# Minibinder edits against a pseudaminic acid cytidylyltransferase

Target, the pseudaminic acid cytidylyltransferase from Micrococcales: MGNRVVLIPARGGSTRVPRKNVREFLGRPAISRVIDTVVASGVVDEVVVSTDDAEIADTARAAGANVPFVRPAELADAYTGARPVIQHAIAELGLDADVRLGVCYATAVMVKPRDVVEAERLLEPATVDFVMTVAEFPAPIERALRVRPDGLVEVDDASYLSVRSQDLVPAYHDLGQMYWGTVRAWRTDTPVATARTRAYVMESWRAVDIDTPEDWVRAERLFRADVDG

Starting binder, 80 residues: DEEELFEYFRERLEEFQERFQEFKEDDDGDEDELRELLQQLEITMYQFYQKFPDSDDDDVEPVLKDLYELYDDIRFILKE

Co-folded model of the target and the binder:
Amino acid sequence: MGNRVVLIPARGGSTRVPRKNVREFLGRPAISRVIDTVVASGVVDEVVVSTDDAEIADTARAAGANVPFVRPAELADAYTGARPVIQHAIAELGLDADVRLGVCYATAVMVKPRDVVEAERLLEPATVDFVMTVAEFPAPIERALRVRPDGLVEVDDASYLSVRSQDLVPAYHDLGQMYWGTVRAWRTDTPVATARTRAYVMESWRAVDIDTPEDWVRAERLFRADVDG
Amino acid sequence: DEEELFEYFRERLEEFQERFQEFKEDDDGDEDELRELLQQLEITMYQFYQKFPDSDDDDVEPVLKDLYELYDDIRFILKE
């Protein structure tokens, strides 16, 4: 039993980037590129897409993923979190508790085959429940500012205004590109970061969030530079 | 003073939960609001952990868990 499955959740009702899960990224659907990456890793026995959308399903199948169920409409709305979607897929696939289940977003175009391999290797089920991708914050998060609707600046914690940057410990954020966990761990309600979770640190320049059309353009430029250079 | 700081974070969590609930109840939910909420959550989770690093403490663990659960949900909604 090759027990490494990757789930790619991709609902049809995208908001800020219309149809982003099937929108072309440098001439190919973003989800197709991610499926190719996962397959090219060589460590994944099955790639499964969870979707409510027929075009997404067709695109995923054409790229070599399995779409063995239709995501129920109540799990495909604009406010359902990840865990119910993941647990639904686990149930539909009948996955055993010891299966290693990766979760990778359809827009995770900066993830490479080596990232899939290295992150999966960090999952040591006796001592680790999850692996999550992270990147270092580019600036001291302690000094973050908020901008009010009227344009005035606010400081969240003024106590850090006098602390020099060199006296601050580096912080990391959830990159949200890819996760690994056992099915046993995914069946719990424990948030990934609060479980026994190991970090797969990605280079900060690959930490590209694709939520707006501007992000899309930036990601394409970074992808092209990485491939060409 | 440590109790006051802890209560501040509990109140922030309740504010975040209320804002997320309002997003869910709005048919035309504003993703800009959700994105701003996510940013504030990231900062708050970092600050909370720095001030209350014992994640197994009976009082700390539930707050940390609820913050990260909310973060995970919002992140997924925005990414998917």
């Amino acid at each position: 039993m090759g027990n490494r499955v990757v789930l790619i959740p991709a609902r049809g009702g995208s908001t800020r980037v219309p149809r982003k899960n099937v929108r072309e990224f440098l001439g190919r659907p973003a989800i197709s590129r991610v499926i190719d990456t996962v397959v090219a890793s060589g460590v994944v026995d099955e790639v499964v897409v969870s979707t409510d959308d027929a075009e997404i399903a067709d695109t995923a199948r054409a790229a070599g993923a399995n779409v063995p169920f239709v995501r129920p409409a109540e799990l495909a709305d604009a406010y359902t979190g990840a865990r119910p979607v993941i647990q639904h897929a686990i149930a539909e696939l009948g996955l055993d508790a010891d299966v290693r289940l990766g979760v990778c977003y359809a827009t995770a175009v900066m993830v490479k085959p080596r990232d899939v391999v290295e992150a999966e290797r960090l999952l040591e089920p006796a001592t680790v429940d999850f692996v999550m991708t992270v990147a270092e914050f580019p600036a001291p998060i302690e000094r973050a500012l908020r901008v009010r609707p009227d344009g005035l600046v606010e400081v969240d914690d003024a106590s850090y205004l006098s602390v020099r940057s060199q006296d601050l410990v580096p912080a990391y954020h959830d990159l949200g590109q890819m996760y690994w966990g056992t099915v046993r761990a995914w069946r719990t309600d424990t948030p990934v970061a609060t479980a026994r979770t190991r970090a797969y640190v990605m280079e900060s320049w690959r930490a590209v969030d694709i939520d707006t059309p501007e992000d899309w353009v930036r990601a394409e430029r970074l992808f092209r530079a990485d491939v060409d250079g | 003073d440590e109790e006051e700081l802890f209560e501040y974070f509990r109140e922030r969590l309740e504010e975040f939960q209320e804002r997320f609930q309002e997003f869910k109840e709005d048919d035309d939910g504003d993703e800009d609001e959700l994105r701003e909420l996510l940013q504030q959550l990231e900062i708050t989770m970092y600050q909370f952990y720095q001030k209350f690093p014992d994640s197994d403490d009976d009082d700390v663990e539930p707050v940390l868990k609820d913050l990260y659960e909310l973060y995970d949900d919002i992140r997924f909604i925005l990414k998917e």

The site was built mostly from target loops. The binder's third helix and C-terminus ran from target Pro191–Thr194, past Asp174 and Tyr105, to Pro9–Arg11. Its second helix faced target Arg16 and Ile141, and its first touched target Tyr79. All structures and outcomes here were computed, and none was confirmed by experiment.

## 1. E31K, Q40L, F76S, L78A

In our computational screen, this mutant was predicted to bind more weakly than the starting design and was dropped. Binder Phe76 had packed among target Pro9, Thr80, Gly81, Ala82, Val85 and Tyr105, whereas serine reached only Gly81 and Ala82. Binder Lys31 also lost a hydrogen bond to target Thr15. The missing ring was a plausible cause, though untested alone.

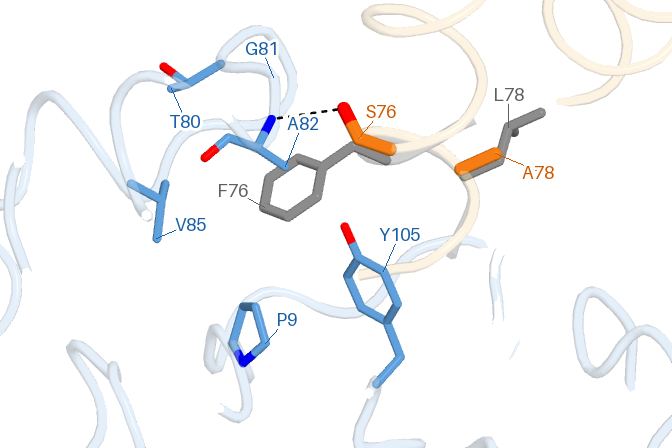
F76S and L78A near target Pro9, Ala82 and Tyr105, with old side chains gray, new ones orange and target residues blue. In every panel, a dashed line is a polar contact in that particular model; the text counts only contacts that most of the models share.

## 2. F23Y, K79H

Predicted affinity improved, making this mutant the best design so far. Binder Phe23 had only grazed target Ala78, while tyrosine packed against target Tyr79. Binder His79 gave up lysine's salt bridge to target Asp209 but lay against Tyr105, Asp209 and Asp211. Either ring may have helped.

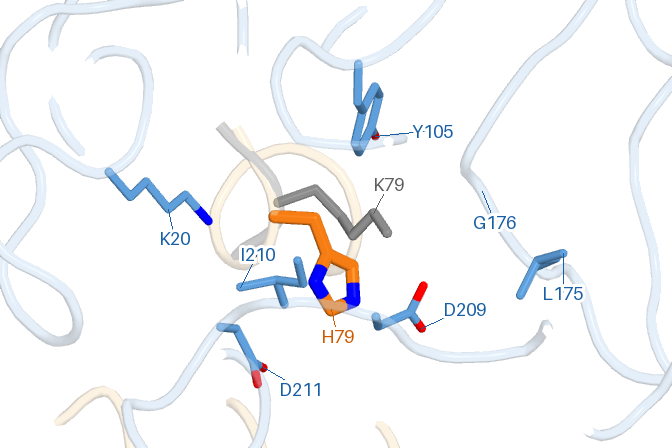
K79H beside target Lys20, Tyr105, Asp209 and Asp211.

## 3. D26G, D32E, I43V, E80V

This mutant's predicted affinity was far lower than that of the best design so far, and it was discarded. It could not be placed reliably on the target, so its contacts were unknown. Binder Glu80 had formed salt bridges with target Arg11 and Arg71, which valine cannot make, but the other edits also altered contacting residues.

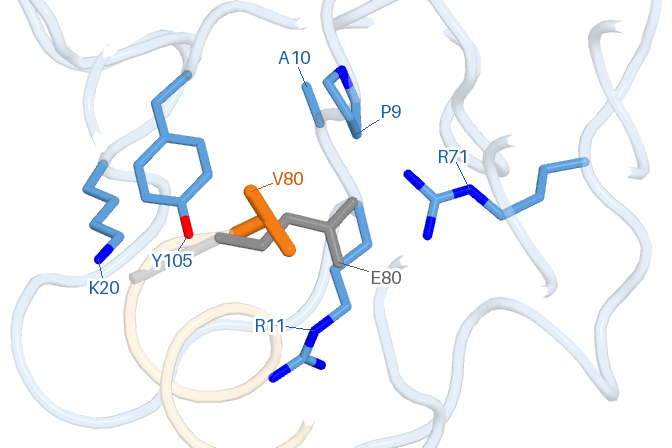
E80V near target Ala10, Arg11 and Arg71.

## 4. E31H, Y46H, Q47Y, L78Y

Affinity was estimated to be lower than that of the best design so far, which stayed in place. Binder His46 kept tyrosine's contacts, and Tyr47 gained new ones with target Glu142, Asp156, Asp157 and Tyr160. Binder His31 and Tyr78 both reached target Asp211, but Tyr78 lost a backbone hydrogen bond to target Lys20, and binder Arg35 lost its salt bridge to Asp211. Those losses may have outweighed the additions.

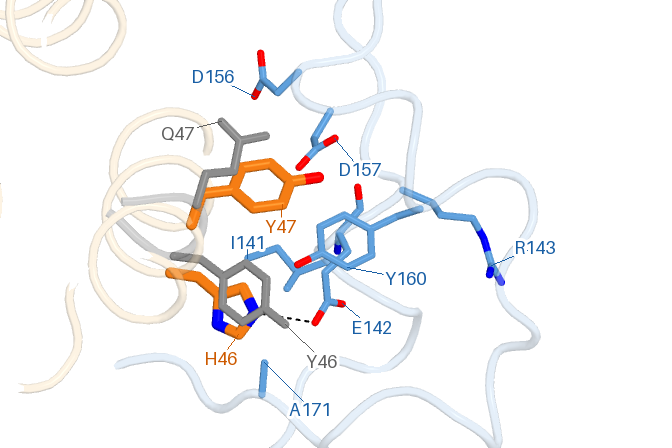
Y46H and Q47Y near target Ile141, Glu142 and Tyr160.

## 5. K24Y, R75V

This mutant was predicted to bind far more weakly and was rejected. Binder Tyr24 packed on target Tyr79, as lysine had. Binder Arg75 had formed salt bridges with target Asp174 and Asp209 and hydrogen bonds to the backbone of Asp174 and Leu175, whereas valine hardly reached the target. A short, nonpolar side chain probably suited this polar patch poorly.

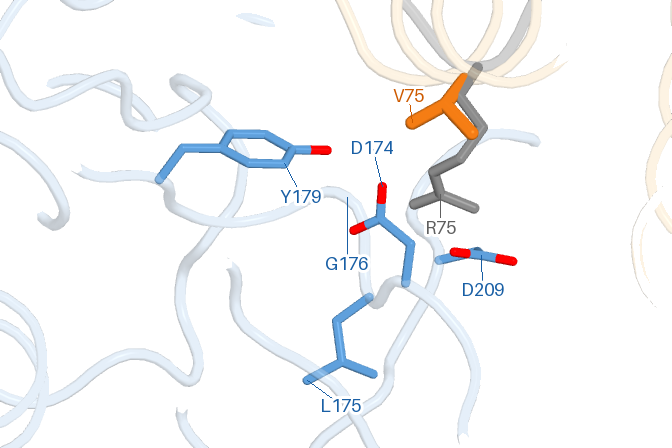
R75V near target Asp174, Leu175 and Asp209.

## 6. R35A, Y49L, D72A, F76Y

Our screen predicted weaker binding, so these edits were left behind. Binder Ala35 lost arginine's salt bridges to target Asp211 and Asp215, and Ala72 lost a hydrogen bond to the backbone of target Val192. Binder Tyr76 kept phenylalanine's packing, though its hydroxyl may have suited the largely nonpolar pocket less well. Position 49 made no lasting contact either way.

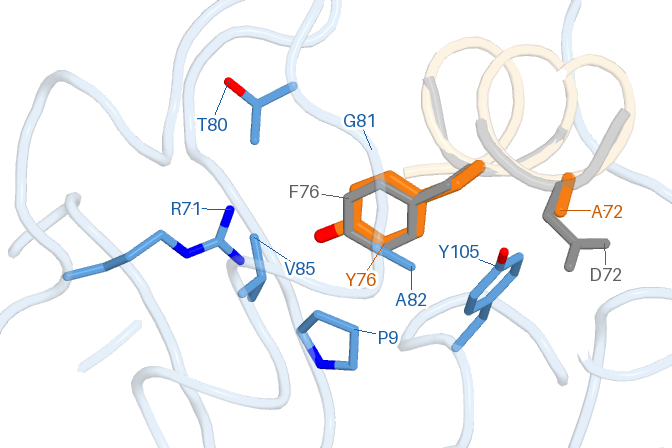
F76Y and D72A near target Pro9, Ala82 and Tyr105.

## 7. Y8I, Y23V, I43W, D72L

Predicted affinity fell sharply, and the best design so far stood. No trustworthy binding pose emerged. The edits removed the binder ring resting on target Tyr79, enlarged the side chain against target Ile141 and Ala144, and replaced the hydrogen-bonding binder Asp72. Binder Tyr8 had been away from the interface, but may have supported the fold.

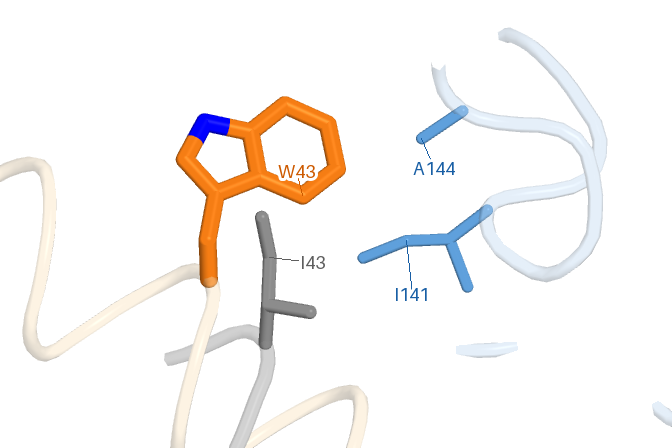
I43W beside target Ile141 and Ala144.

## 8. Y68F, Y71S

In the model, this mutant's affinity was lower than that of the best design so far, and it was set aside. Binder Phe68 retained the packing on target Pro191, Ala193 and Thr194, but Ser71 lost tyrosine's contact with target Asp174. Nearby, binder Arg75 lost its bonds to target Leu175 and Asp209, suggesting that the Tyr71 ring had helped position it.

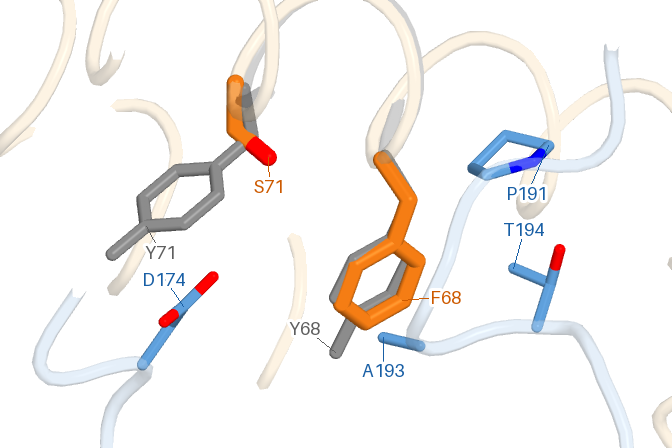
Y68F and Y71S near target Asp174, Pro191, Ala193 and Thr194.

## 9. Y68H

The Y68H mutant's affinity was estimated to be higher, and it became the best design so far. The binder's histidine packed on the same target residues as tyrosine: Pro191, Ala193 and Thr194. The gain belonged to this edit alone, but the contacts did not explain it.

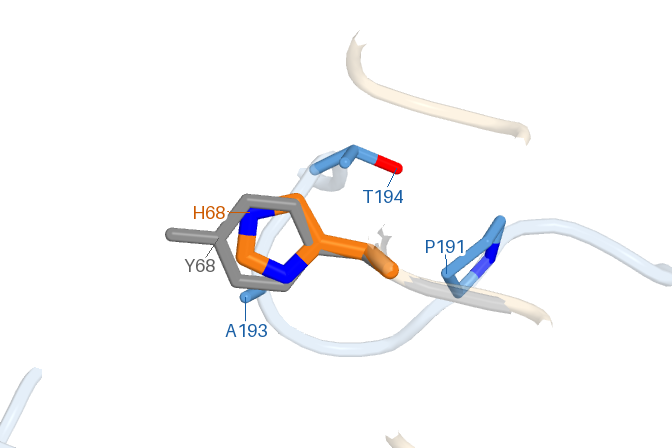
Y68H beside target Pro191, Ala193 and Thr194.

## 10. Q40L, I43L

This mutant was predicted to bind about as strongly as the best design so far and was not adopted. Binder position 40 lost only a glancing contact with target Arg146. Binder Leu43 kept target Ile141 but no longer reached Ala144, suggesting that this patch tolerated either aliphatic shape.

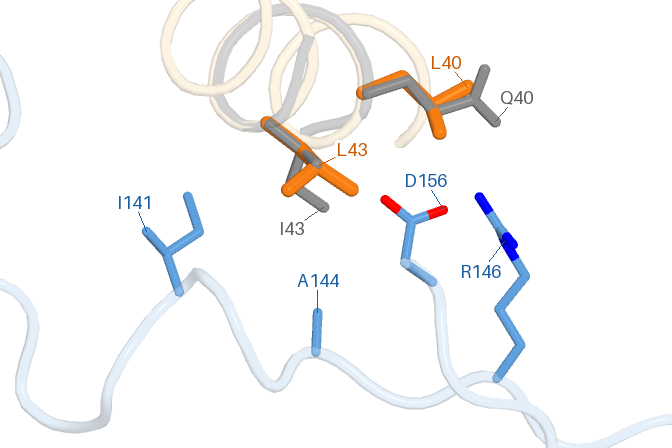
I43L and Q40L near target Ile141, Ala144 and Arg146.

## 11. E31L, R35Q, Q50V, R75Q

These edits were predicted to strengthen binding, and the mutant became the best design so far. Binder Leu31 traded a hydrogen bond to target Thr15 for packing on Thr15 and Arg16. Binder Gln35 removed a positive charge near target Arg16, possibly easing repulsion, while Val50 made no lasting contact. Binder Gln75 gave up the salt bridge to target Asp209 but hydrogen-bonded to Tyr179, which valine's side chain could not have done. No single edit could be credited.

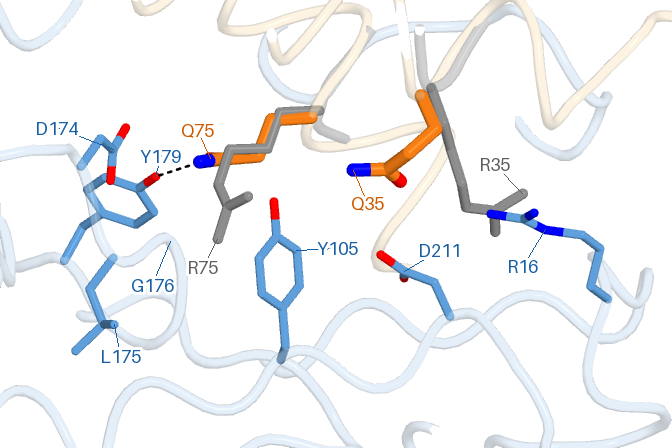
R75Q and R35Q near target Arg16, Asp174 and Tyr179.

## 12. L31E, E36H, F76Y, E80K

Predicted affinity dropped far below that of the best design so far, and the mutant was discarded. The model found no dependable placement for it. E80K put a positive side chain where the binder's glutamate had paired with target Arg11 and Arg71. Repulsion was a likely contributor, although the edits at contacting positions 31 and 76 could also have mattered.

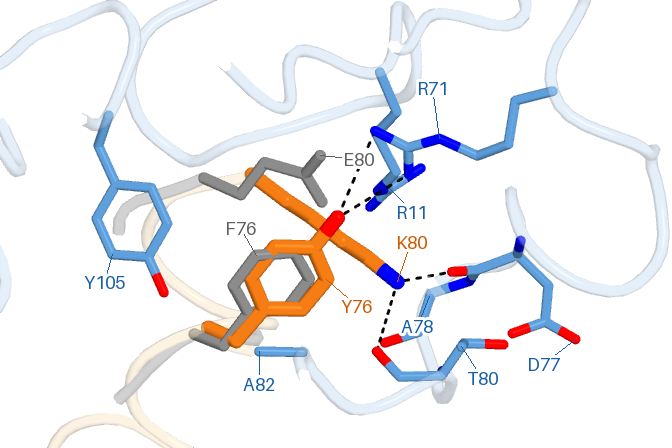
E80K and F76Y near target Arg11, Arg71 and Tyr105.

## 13. H79K

Modelled affinity was about the same with lysine restored, so histidine stayed. Binder Lys79 exchanged a hydrogen bond to target Asp211 for a salt bridge to Asp209. Both residues packed on target Tyr105 and bonded to Lys20 through their backbone. This hinted that F23Y had driven the gain in mutant 2, though the binder had changed since then.

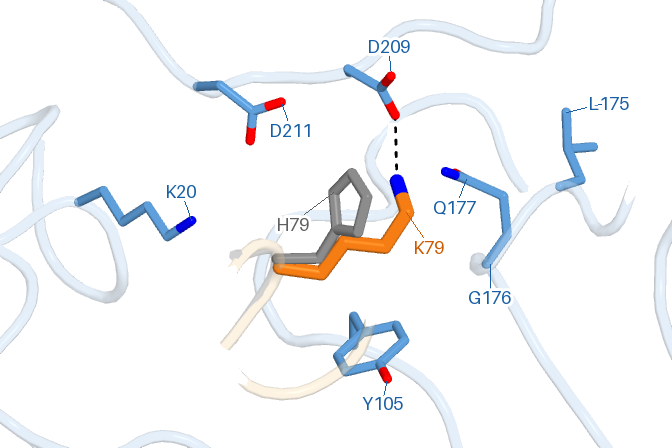
H79K beside target Tyr105, Asp209 and Asp211.

## 14. P53R

The P53R mutant's affinity was estimated to be close to that of the best design so far, and proline was retained. Neither residue in this binder loop made lasting contact with the target, which probably explained the indifference.

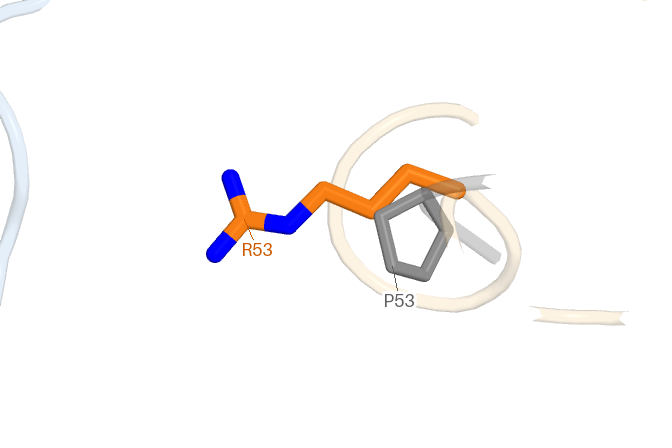
P53R, with no target residue close enough to be drawn.

## 15. V50D, E80L

This mutant was predicted to bind far more weakly and was rejected. Binder Asp50 gained a hydrogen bond to target Tyr160. Binder Leu80, however, only packed on target Arg11, losing glutamate's salt bridges to Arg11 and Arg71 and its hydrogen bonds to the backbone of Ala10 and Arg11. Neighboring binder His79 also lost its hydrogen bonds, so removing the acidic side chain probably loosened the whole C-terminus.

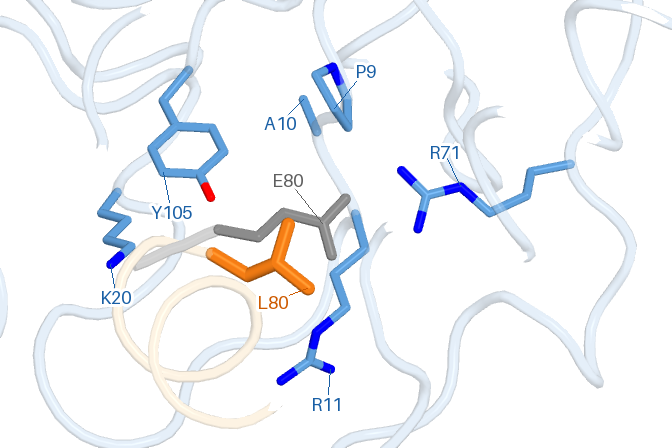
E80L near target Ala10, Arg11 and Arg71.

## 16. I43W, L78Y

Our screen predicted weaker binding for this pair, which was not kept. Binder Trp43 still touched target Ile141 but traded Ala144 for Asp156. As in mutant 4, binder Tyr78 packed on target Asp211 and lost the backbone hydrogen bond to Lys20. Either bulky ring may have disturbed the fit.

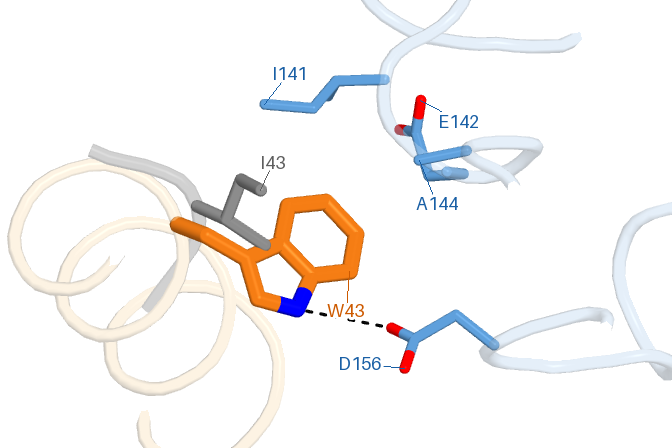
I43W near target Ile141, Ala144 and Asp156.

## The best design

Mutant 11 was the best overall, carrying F23Y, E31L, R35Q, Q50V, Y68H, R75Q and K79H. It was predicted to bind far more strongly than the starting design, with a confidently modelled interface.

Final sequence: DEEELFEYFRERLEEFQERFQEYKEDDDGDLDELQELLQQLEITMYQFYVKFPDSDDDDVEPVLKDLHELYDDIQFILHE

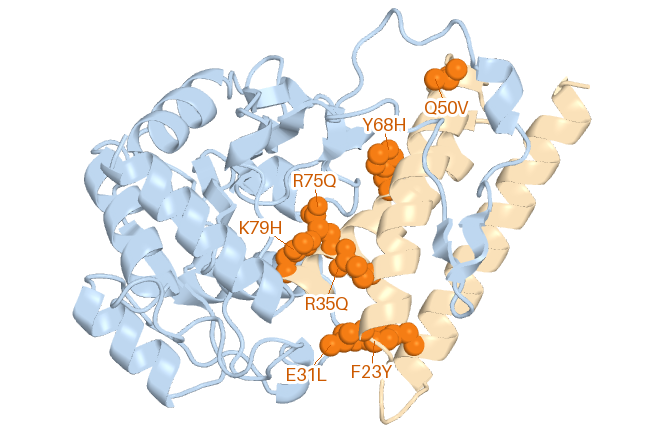
The final complex, with the target pale blue, the binder pale orange and side chains that differ from the start as orange spheres.

## What the target wanted

The predictions favored a binder anchored by its third helix and C-terminus. Binder Glu80 supplied an acid for target Arg11 and Arg71, and all three mutants replacing it fared far worse, though each carried other edits. Binder Phe76 filled the pocket between target Pro9, Val85 and Tyr105. Position 75 suited a long hydrogen-bonding side chain, with no evident need for charge. Position 79 accepted histidine or lysine, and histidine beat tyrosine at 68.

Elsewhere on the binder, the favored designs had tyrosine at 23 and 71, and isoleucine or leucine at 43 against target Ile141. Near target Arg16, they combined a nonpolar Leu31, an acidic Asp32 and a neutral Gln35.

On the evidence of combined edits, the predictions argued against nonpolar or positive residues at binder position 80, serine or tyrosine at 76, valine at 75, serine at 71, nonpolar replacements for Asp72, and bulky rings at 43 or 78.